# Fitting a minibinder to a dehydratase

A tryptophan stands on one of this dehydratase's helices, amid phenylalanines and methionines and near the edge of a β-strand. An 80-residue minibinder approaches this site with two helices and a strand of its own.

Target: MMWYEDIEPGRVSELGSYTFTADDIVGFASQFDPQPFHLSDEAARNSLFGRLAASGWQTASVFMKLNVERIERNKAAYIARGETPPALGPSPGFDNMRWPRPVLAGDTVTYRSTTLSKRLSATRAGWGLFQELNEGFNQNGDKVFEFTANVFAPVRLAGAA

Starting binder: MIEELKKALELFLKMYMGMDVKELKFLSEPEELSVSDDEIEVSFSSRYDEETNIATLTVKIRNKKTGEEETLAFPKKLPS

Computed backbone of the complex, before any changes:
């Protein structure tokens, strides 16, 4: 969450990392995506993955956890400066969510967000819209997750400091 | 950890996919959503129309060998 005026196209934000242990992979998949190749190495050996692989939804969920932590850090930073943090805007959508390579047991994924653009909303007065490329990379630098989010950000009102 | 990821998954699905977590099983059958095979790549997009308050989830299925694409669209009016 940021005021529209504080959003900087071209900024890269490092969100953090997460190691996908075999136990975490099986635990998540057992509840949310119980495909055989997410549940055992034996089943995965006969799959396209060749090894125990994480659900793509686990990869997305880790991004969301780290993104919520970023939202909280941004809020805390505004408060620490004696400023009012902005309201969280709705997401009007996203583009090109995909998983280019699997995440295998033992992989560490590092996530980052890149601000691509911003513009004032043509239909929602007092709001801007920005695009943010969200990416996850494994320890070898391979991209394992991406999507481009569209996010509303409120325009700072005069005296809103 | 797993409880934190459950909440994150629920928020991700609601915010970006317009879904409850219960609906995820429906999307993961018969195909793994997070997996592409040698022939098929699956990707997702969502568009929100501010004027109608409708979010449309689009699933693109691409044949990697031929480049042919199929697109499925799932419109949903969001709560006010």
């Amino acid at each position: 969450m940021m005021w529209y005026e504080d959003i900087e196209p071209g900024r890269v934000s490092e969100l953090g990392s997460y190691t996908f242990t075999a136990d975490d992979i099986v635990g998540f998949a057992s509840q949310f995506d119980p495909q055989p190749f997410h549940l055992s190495d034996e089943a995965a050996r006969n799959s396209l993955f060749g090894r125990l692989a994480a659900s793509g939804w686990q990869t997305a969920s880790v991004f969301m956890k780290l993104n919520v932590e970023r939202i909280e850090r941004n809020k805390a930073a505004y408060i620490a400066r004696g400023e009012t943090p902005p309201a969280l805007g709705p997401s009007p959508g996203f583009d090109n969510m995909r998983w280019p390579r699997p995440v295998l047991a033992g992989d560490t994924v590092t996530y980052r967000s890149t601000t691509l653009s911003k513009r004032l909303s043509a239909t929602r007065a007092g709001w801007g819209l920005f695009q943010e490329l969200n990416e996850g990379f494994n320890q070898n630098g391979d991209k394992v997750f991406e999507f481009t989010a569209n996010v509303f950000a409120p325009v700072r009102l005069a005296g809103a400091a | 950890m797993i409880e934190e990821l459950k909440k994150a998954l629920e928020l991700f699905l609601k915010m970006y996919m317009g879904m409850d977590v219960k609906e995820l099983k429906f999307l993961s059958e018969p195909e793994e959503l997070s997996v592409s095979d040698d022939e098929i790549e699956v990707s997702f997009s969502s568009r929100y129309d501010e004027e109608t308050n409708i979010a449309t989830l689009t699933v693109k299925i691409r044949n990697k060998k031929t480049g042919e694409e199929e697109t499925l669209a799932f419109p949903k009016k969001l709560p006010s």

All structures here are computed, and each mutation's effect is inferred from how a model rates the predicted interface, with nothing measured. Each variant is built on and compared with the baseline, the best design up to that point.

## The loop rim and the hydrophobic pocket

What mutating the binder's valine 35 to isoleucine does to predicted binding is leave it about as it is. Val35, on the second helix, rests against the target's Phe49. The longer isoleucine meets the target's Trp99 instead, while the binder's Glu32 loses touch with the target's Phe37. This looks like an even exchange of nonpolar contacts, and the baseline stays.

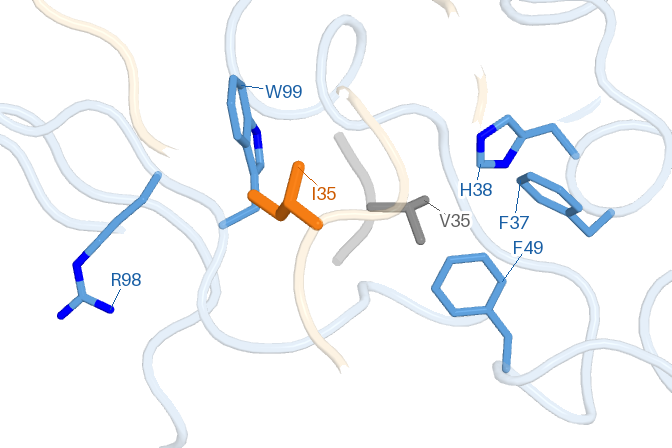
Valine 35 to isoleucine, with the old side chain gray, the new one orange, and target residues, including Phe37, Phe49 and Trp99, blue. The close-ups each come from a single predicted structure, whose polar contacts are dashed; the discussion ignores those that don't recur across predictions.

The next variant tries phenylalanine 12 to tryptophan; binding holds steady, according to the model. Phe12 projects from the first helix into a pocket formed by the target's Ala60, Phe63, Met64, Met97, Phe145 and Phe147. Tryptophan keeps only Met64, Met97 and Phe147, and the binder's Leu13 and Tyr16 also shed contacts. The pocket seems to tolerate a larger ring without rewarding it, so Phe12 remains.

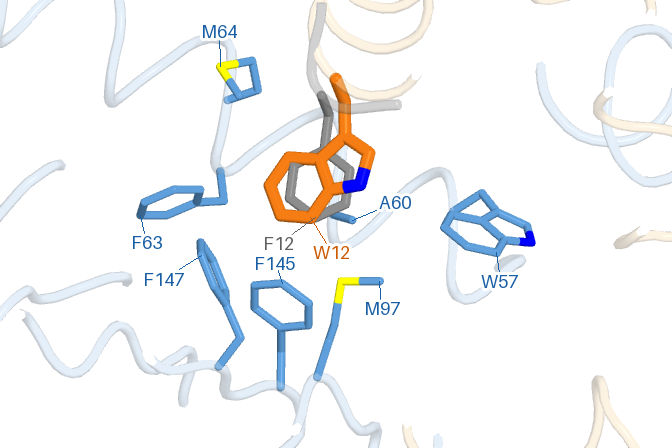
Phenylalanine 12 to tryptophan, among the target's Ala60, Phe63, Met64, Met97, Phe145 and Phe147.

If we mutate glutamate 31 to aspartate, we see little change in predicted binding. Glu31, on the second helix, has no lasting partner in the starting design. Aspartate lies against the target's Gln35 and Phe37, but the binder's Glu32 gives up Phe37. The charge is the same and the contacts roughly balance, and the mutation is set aside.

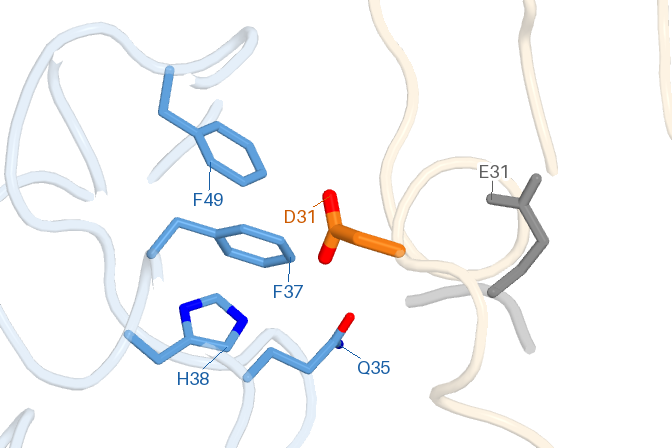
Glutamate 31 to aspartate, near the target's Gln35, Phe37, His38 and Phe49.

Predicted binding with serine 36 mutated to leucine improves. The small, polar serine only grazes the target's Leu48, whereas leucine settles against both Leu48 and Phe49, probably shielding this oily loop from water. Elsewhere, the binder's Ser28 gains a hydrogen bond to the target's Asp33, and Glu31 comes close to the target's Trp57 and to the like charge of Asp33. Leu36 enters the baseline.

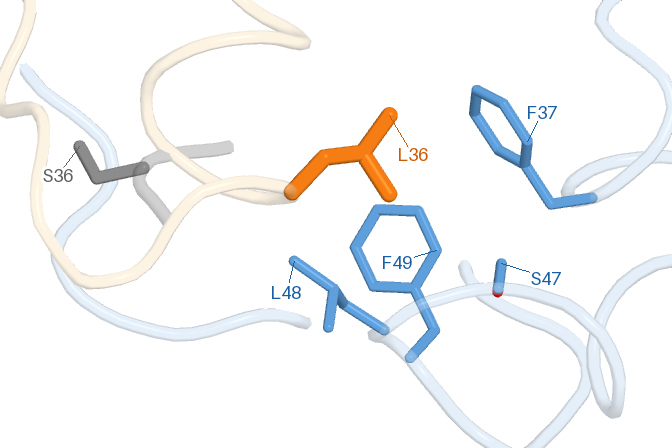
Serine 36 to leucine, with the old binder laid onto the new pose, beside the target's Phe37, Leu48 and Phe49.

## The helical face around Trp57

The expected effect of mutating methionine 17 to phenylalanine is stronger binding. Met17, on the first helix, touches the target's Phe94 and Met97. Phenylalanine keeps both and reaches Trp57 too, and a rigid ring plausibly suits these aromatic neighbors better than a flexible chain. Among other shifts, the binder's Phe12 replaces Leu13 against Trp57, and Met15 meets the target's Met64. Phe17 is carried forward.

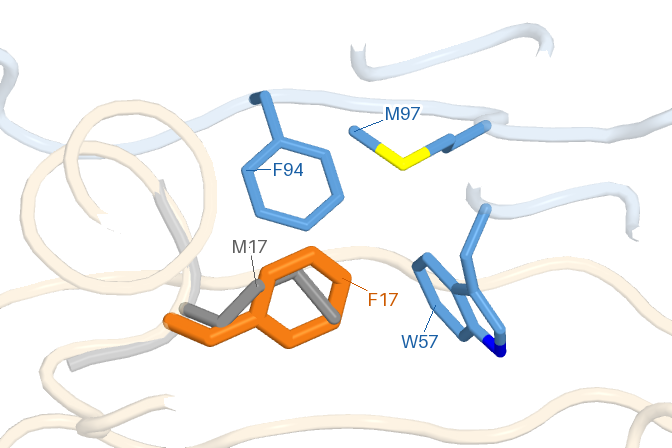
Methionine 17 to phenylalanine, with the target's Trp57, Phe94 and Met97.

With leucine 27 mutated to phenylalanine, binding drops in the model. Leu27, on the second helix, sits against the target's Trp57, which the new ring only brushes. The binder's Glu31 also loses a hydrogen bond to Trp57, and contacts gained elsewhere do not compensate. Leucine's compact, branched shape may simply fit better, and it stays.

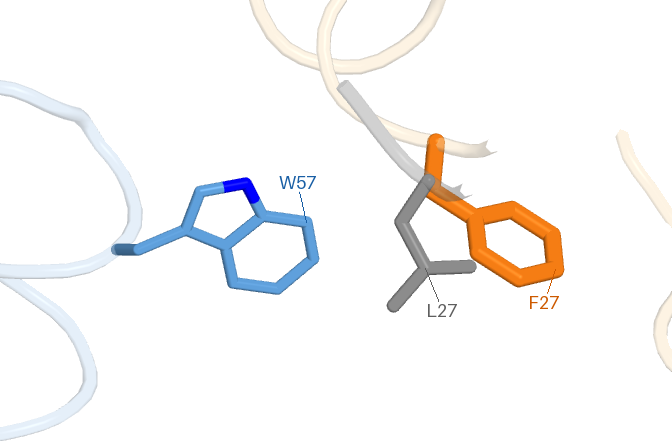
Leucine 27 to phenylalanine, beside the target's Trp57.

If we mutate alanine 8 to arginine, the prediction is much looser binding. Ala8, on the first helix, nestles against the target's Ser61, Met64 and Lys65. With arginine, the model cannot place the binder reliably, so there are no new contacts to read. A long, positive side chain probably finds too little room here, and Lys65 may repel it. Alanine is retained.

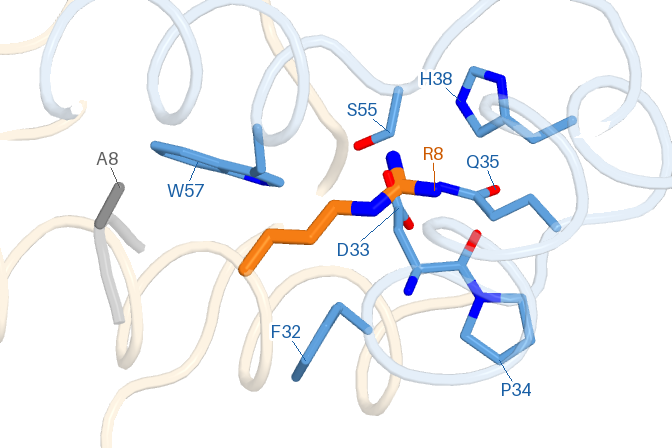
Alanine 8 to arginine, with the variant laid onto the earlier design's pose, near the target's Phe32, Asp33, Gln35 and Trp57.

Modelled binding with glutamate 31 mutated to tyrosine improves. In this baseline, Glu31 forms hydrogen bonds with the target's Trp57 and Gly56 backbone, but sits near the negative Asp33. Tyrosine instead leans against the target's Trp99. The binder's Ser28 takes over hydrogen bonding to Trp57, as Phe12 and Phe17 lose touch with it, and Glu32 bonds to the target's Gln35, though it now neighbors Asp33 itself. Since aspartate made little difference earlier, the gain plausibly comes from replacing an acid with an aromatic ring. Tyr31 joins the baseline.

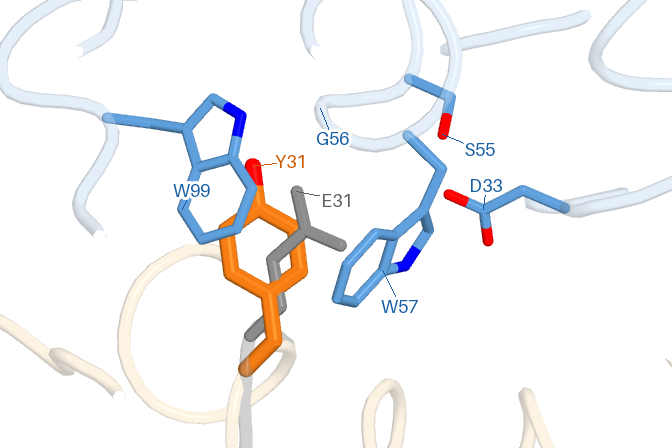
Glutamate 31 to tyrosine, with the target's Asp33, Gly56, Trp57 and Trp99.

What mutating leucine 27 to methionine does to predicted binding is weaken it sharply. Methionine still meets the target's Trp57, which loses the binder's Phe44 but gains Leu13 and Phe17. These contacts do not explain so large a fall. Together with the phenylalanine result, it suggests that hydrophobicity alone is not enough at this position, and Leu27 is kept.

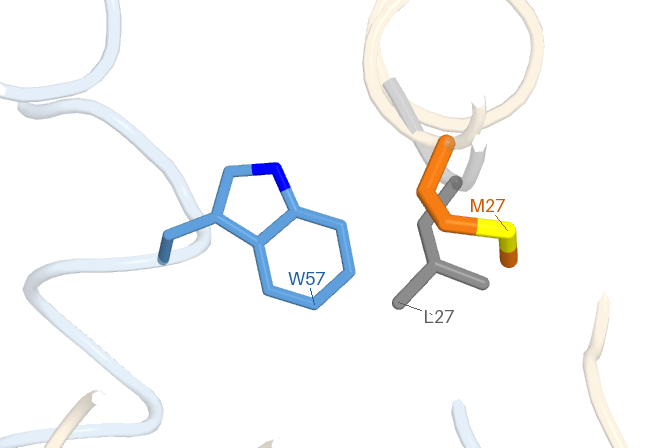
Leucine 27 to methionine, beside the target's Trp57.

## Along the first helix

Another variant tries isoleucine 2 to aspartate; modelled binding holds steady. Ile2 touches the target's Phe28, while aspartate finds no regular partner. A salt bridge forms between the binder's Glu4 and the target's Lys65, and Phe12 regains Trp57, perhaps offsetting the loss. The tip of the helix appears forgiving, but the baseline is unchanged.

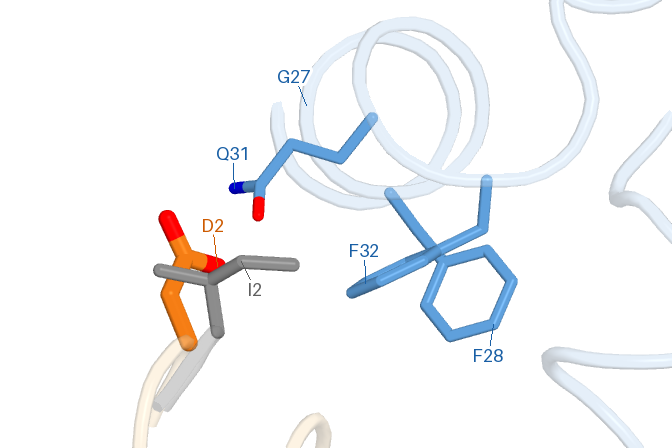
Isoleucine 2 to aspartate, near the target's Phe28, Gln31 and Phe32.

If we mutate phenylalanine 12 to histidine, we see far weaker predicted binding. Phenylalanine occupies the target's nonpolar pocket, but with histidine no dependable arrangement of the complex emerges. Because tryptophan was tolerated, the likely trouble is a smaller, more polar ring whose nitrogens would be buried without partners. The baseline keeps Phe12.

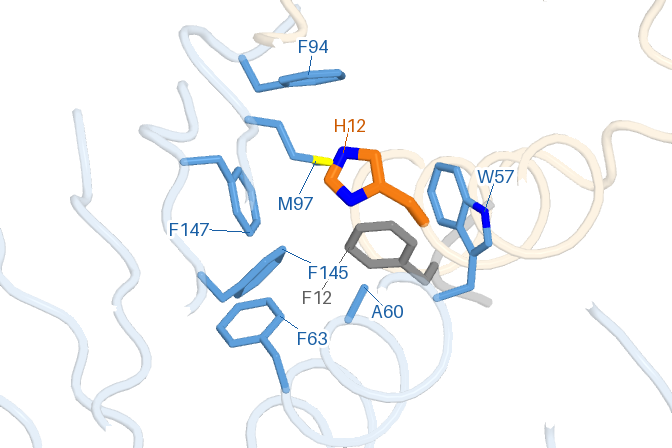
Phenylalanine 12 to histidine, with the variant laid onto the earlier design's pose, among the target's Phe63, Met97, Phe145 and Phe147.

## Along the second helix

Computed binding with proline 30 mutated to phenylalanine improves. Neither residue makes lasting contact with the target, and the only gain is a hydrogen bond from the binder's Arg47 to the target's Phe94 backbone. The effect is probably indirect: proline lacks the amide hydrogen that helices use, so replacing it may steady this one. Phe30 passes into the baseline.

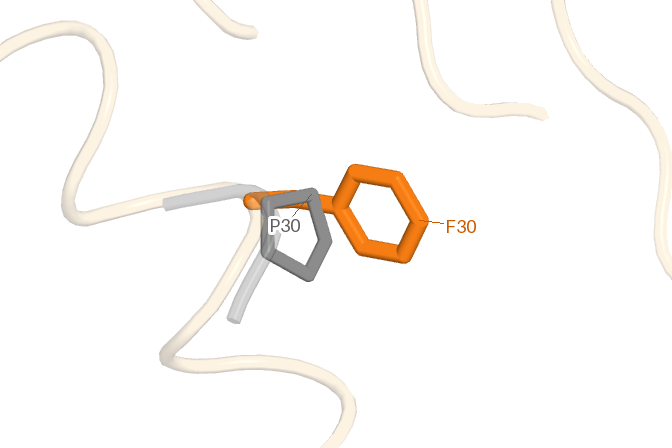
Proline 30 to phenylalanine, with no target residue close enough to be drawn.

The predicted effect of mutating leucine 24 to aspartate is a steep loss of binding. Leu24 lies against the target's Phe32 and Trp57, and aspartate hardly reaches either. The binder's Phe12 and Leu13 pick up Trp57 without rescuing the variant. A short, charged group likely pays dearly for losing water beside these rings, and Leu24 stays.

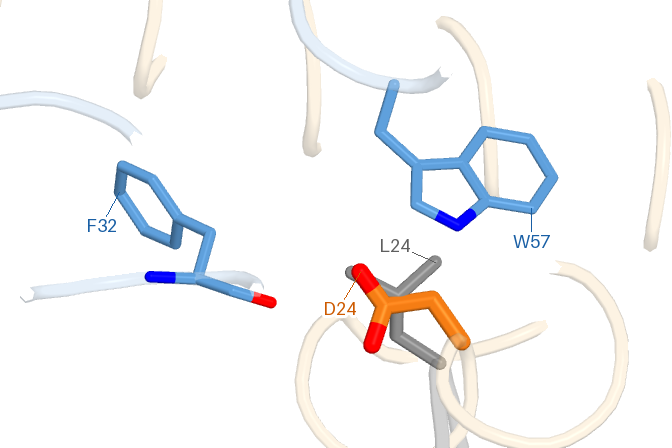
Leucine 24 to aspartate, with the target's Phe32 and Trp57.

## The strand and its adjoining loop

With glutamate 50 mutated to aspartate, the model shows binding essentially unchanged. Both acids form a salt bridge from the binder's loop to the target's Arg124, and the binder's Leu5 adds a contact with the target's Lys65. The loop can apparently accommodate either length, and Glu50 remains.

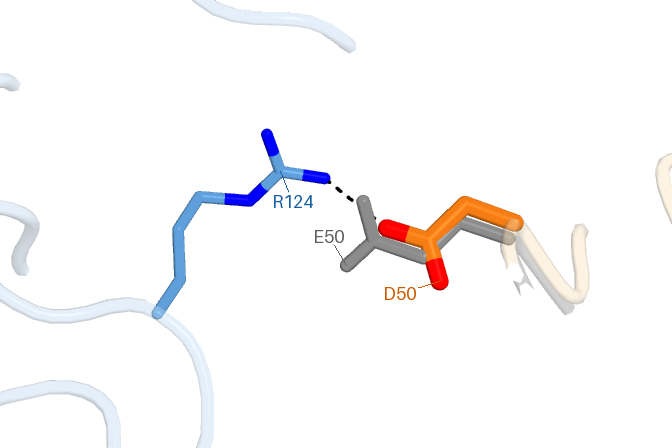
Glutamate 50 to aspartate, beside the target's Arg124.

If we mutate valine 42 to tyrosine, what we see is looser predicted binding. Both residues, on the binder's strand, merely skim the target's Met97 and Arg98. The binder's Tyr31 loses the target's Trp99, despite gains along the first helix. The bulky ring may disturb the binder's own packing, though the contacts leave this uncertain. Valine is kept.

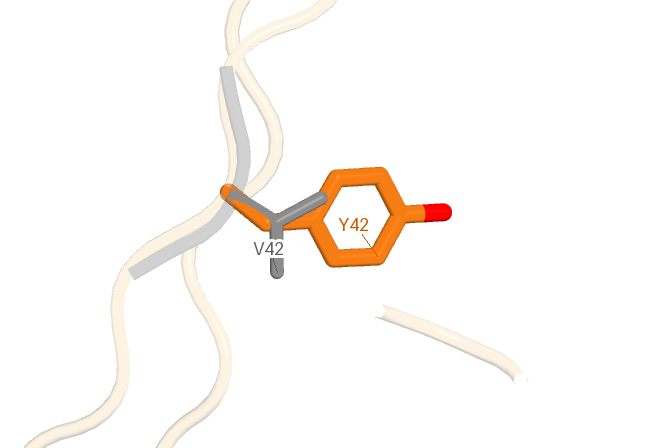
Valine 42 to tyrosine, with no target residue close enough to be drawn.

## The assembled interface

The best design carries Phe17, Phe30, Tyr31 and Leu36. Its interface is confidently modelled, and it is predicted to bind far better than the starting binder.

Final binder: MIEELKKALELFLKMYFGMDVKELKFLSEFYELSVLDDEIEVSFSSRYDEETNIATLTVKIRNKKTGEEETLAFPKKLPS

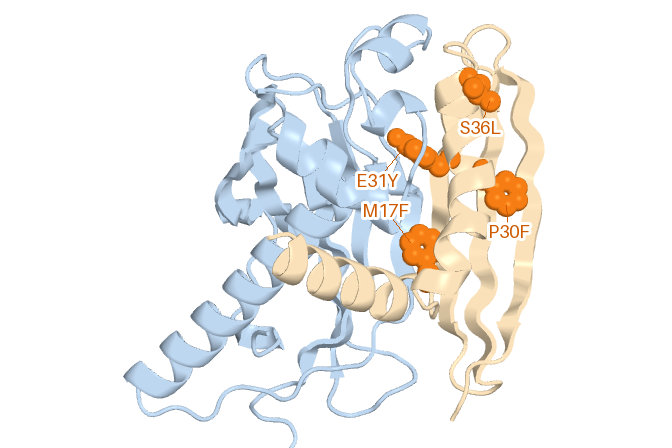
The whole final complex, with the target pale blue, the binder pale orange, and side chains that differ from the start as orange spheres.

The predictions favor a closely fitted, largely nonpolar face. On the binder's first helix, that means a small residue at 8, a large hydrophobic ring at 12 for the pocket, and phenylalanine at 17 against the target's Phe94 and Met97. On the second, they favor leucines at 24 and 27 beside the target's Trp57, and tyrosine at 31, which in the final model touches the target's Trp99 and hydrogen-bonds to its Gly56 backbone. Phenylalanine is preferred to proline at 30, and leucine to serine at 36, although Leu36's loop contacts do not persist in the final model.

The binder's strand pairs with the target's backbone through Phe44, Ser46 and Tyr48, and its Glu41 and Arg47 form salt bridges with the target's Arg98 and Asp95; no variant tests these positions. Either acid serves at 50. The changes to avoid, by these predictions, are charge at 8 or 24, a small polar ring at 12, phenylalanine or methionine at 27, and tyrosine at 42.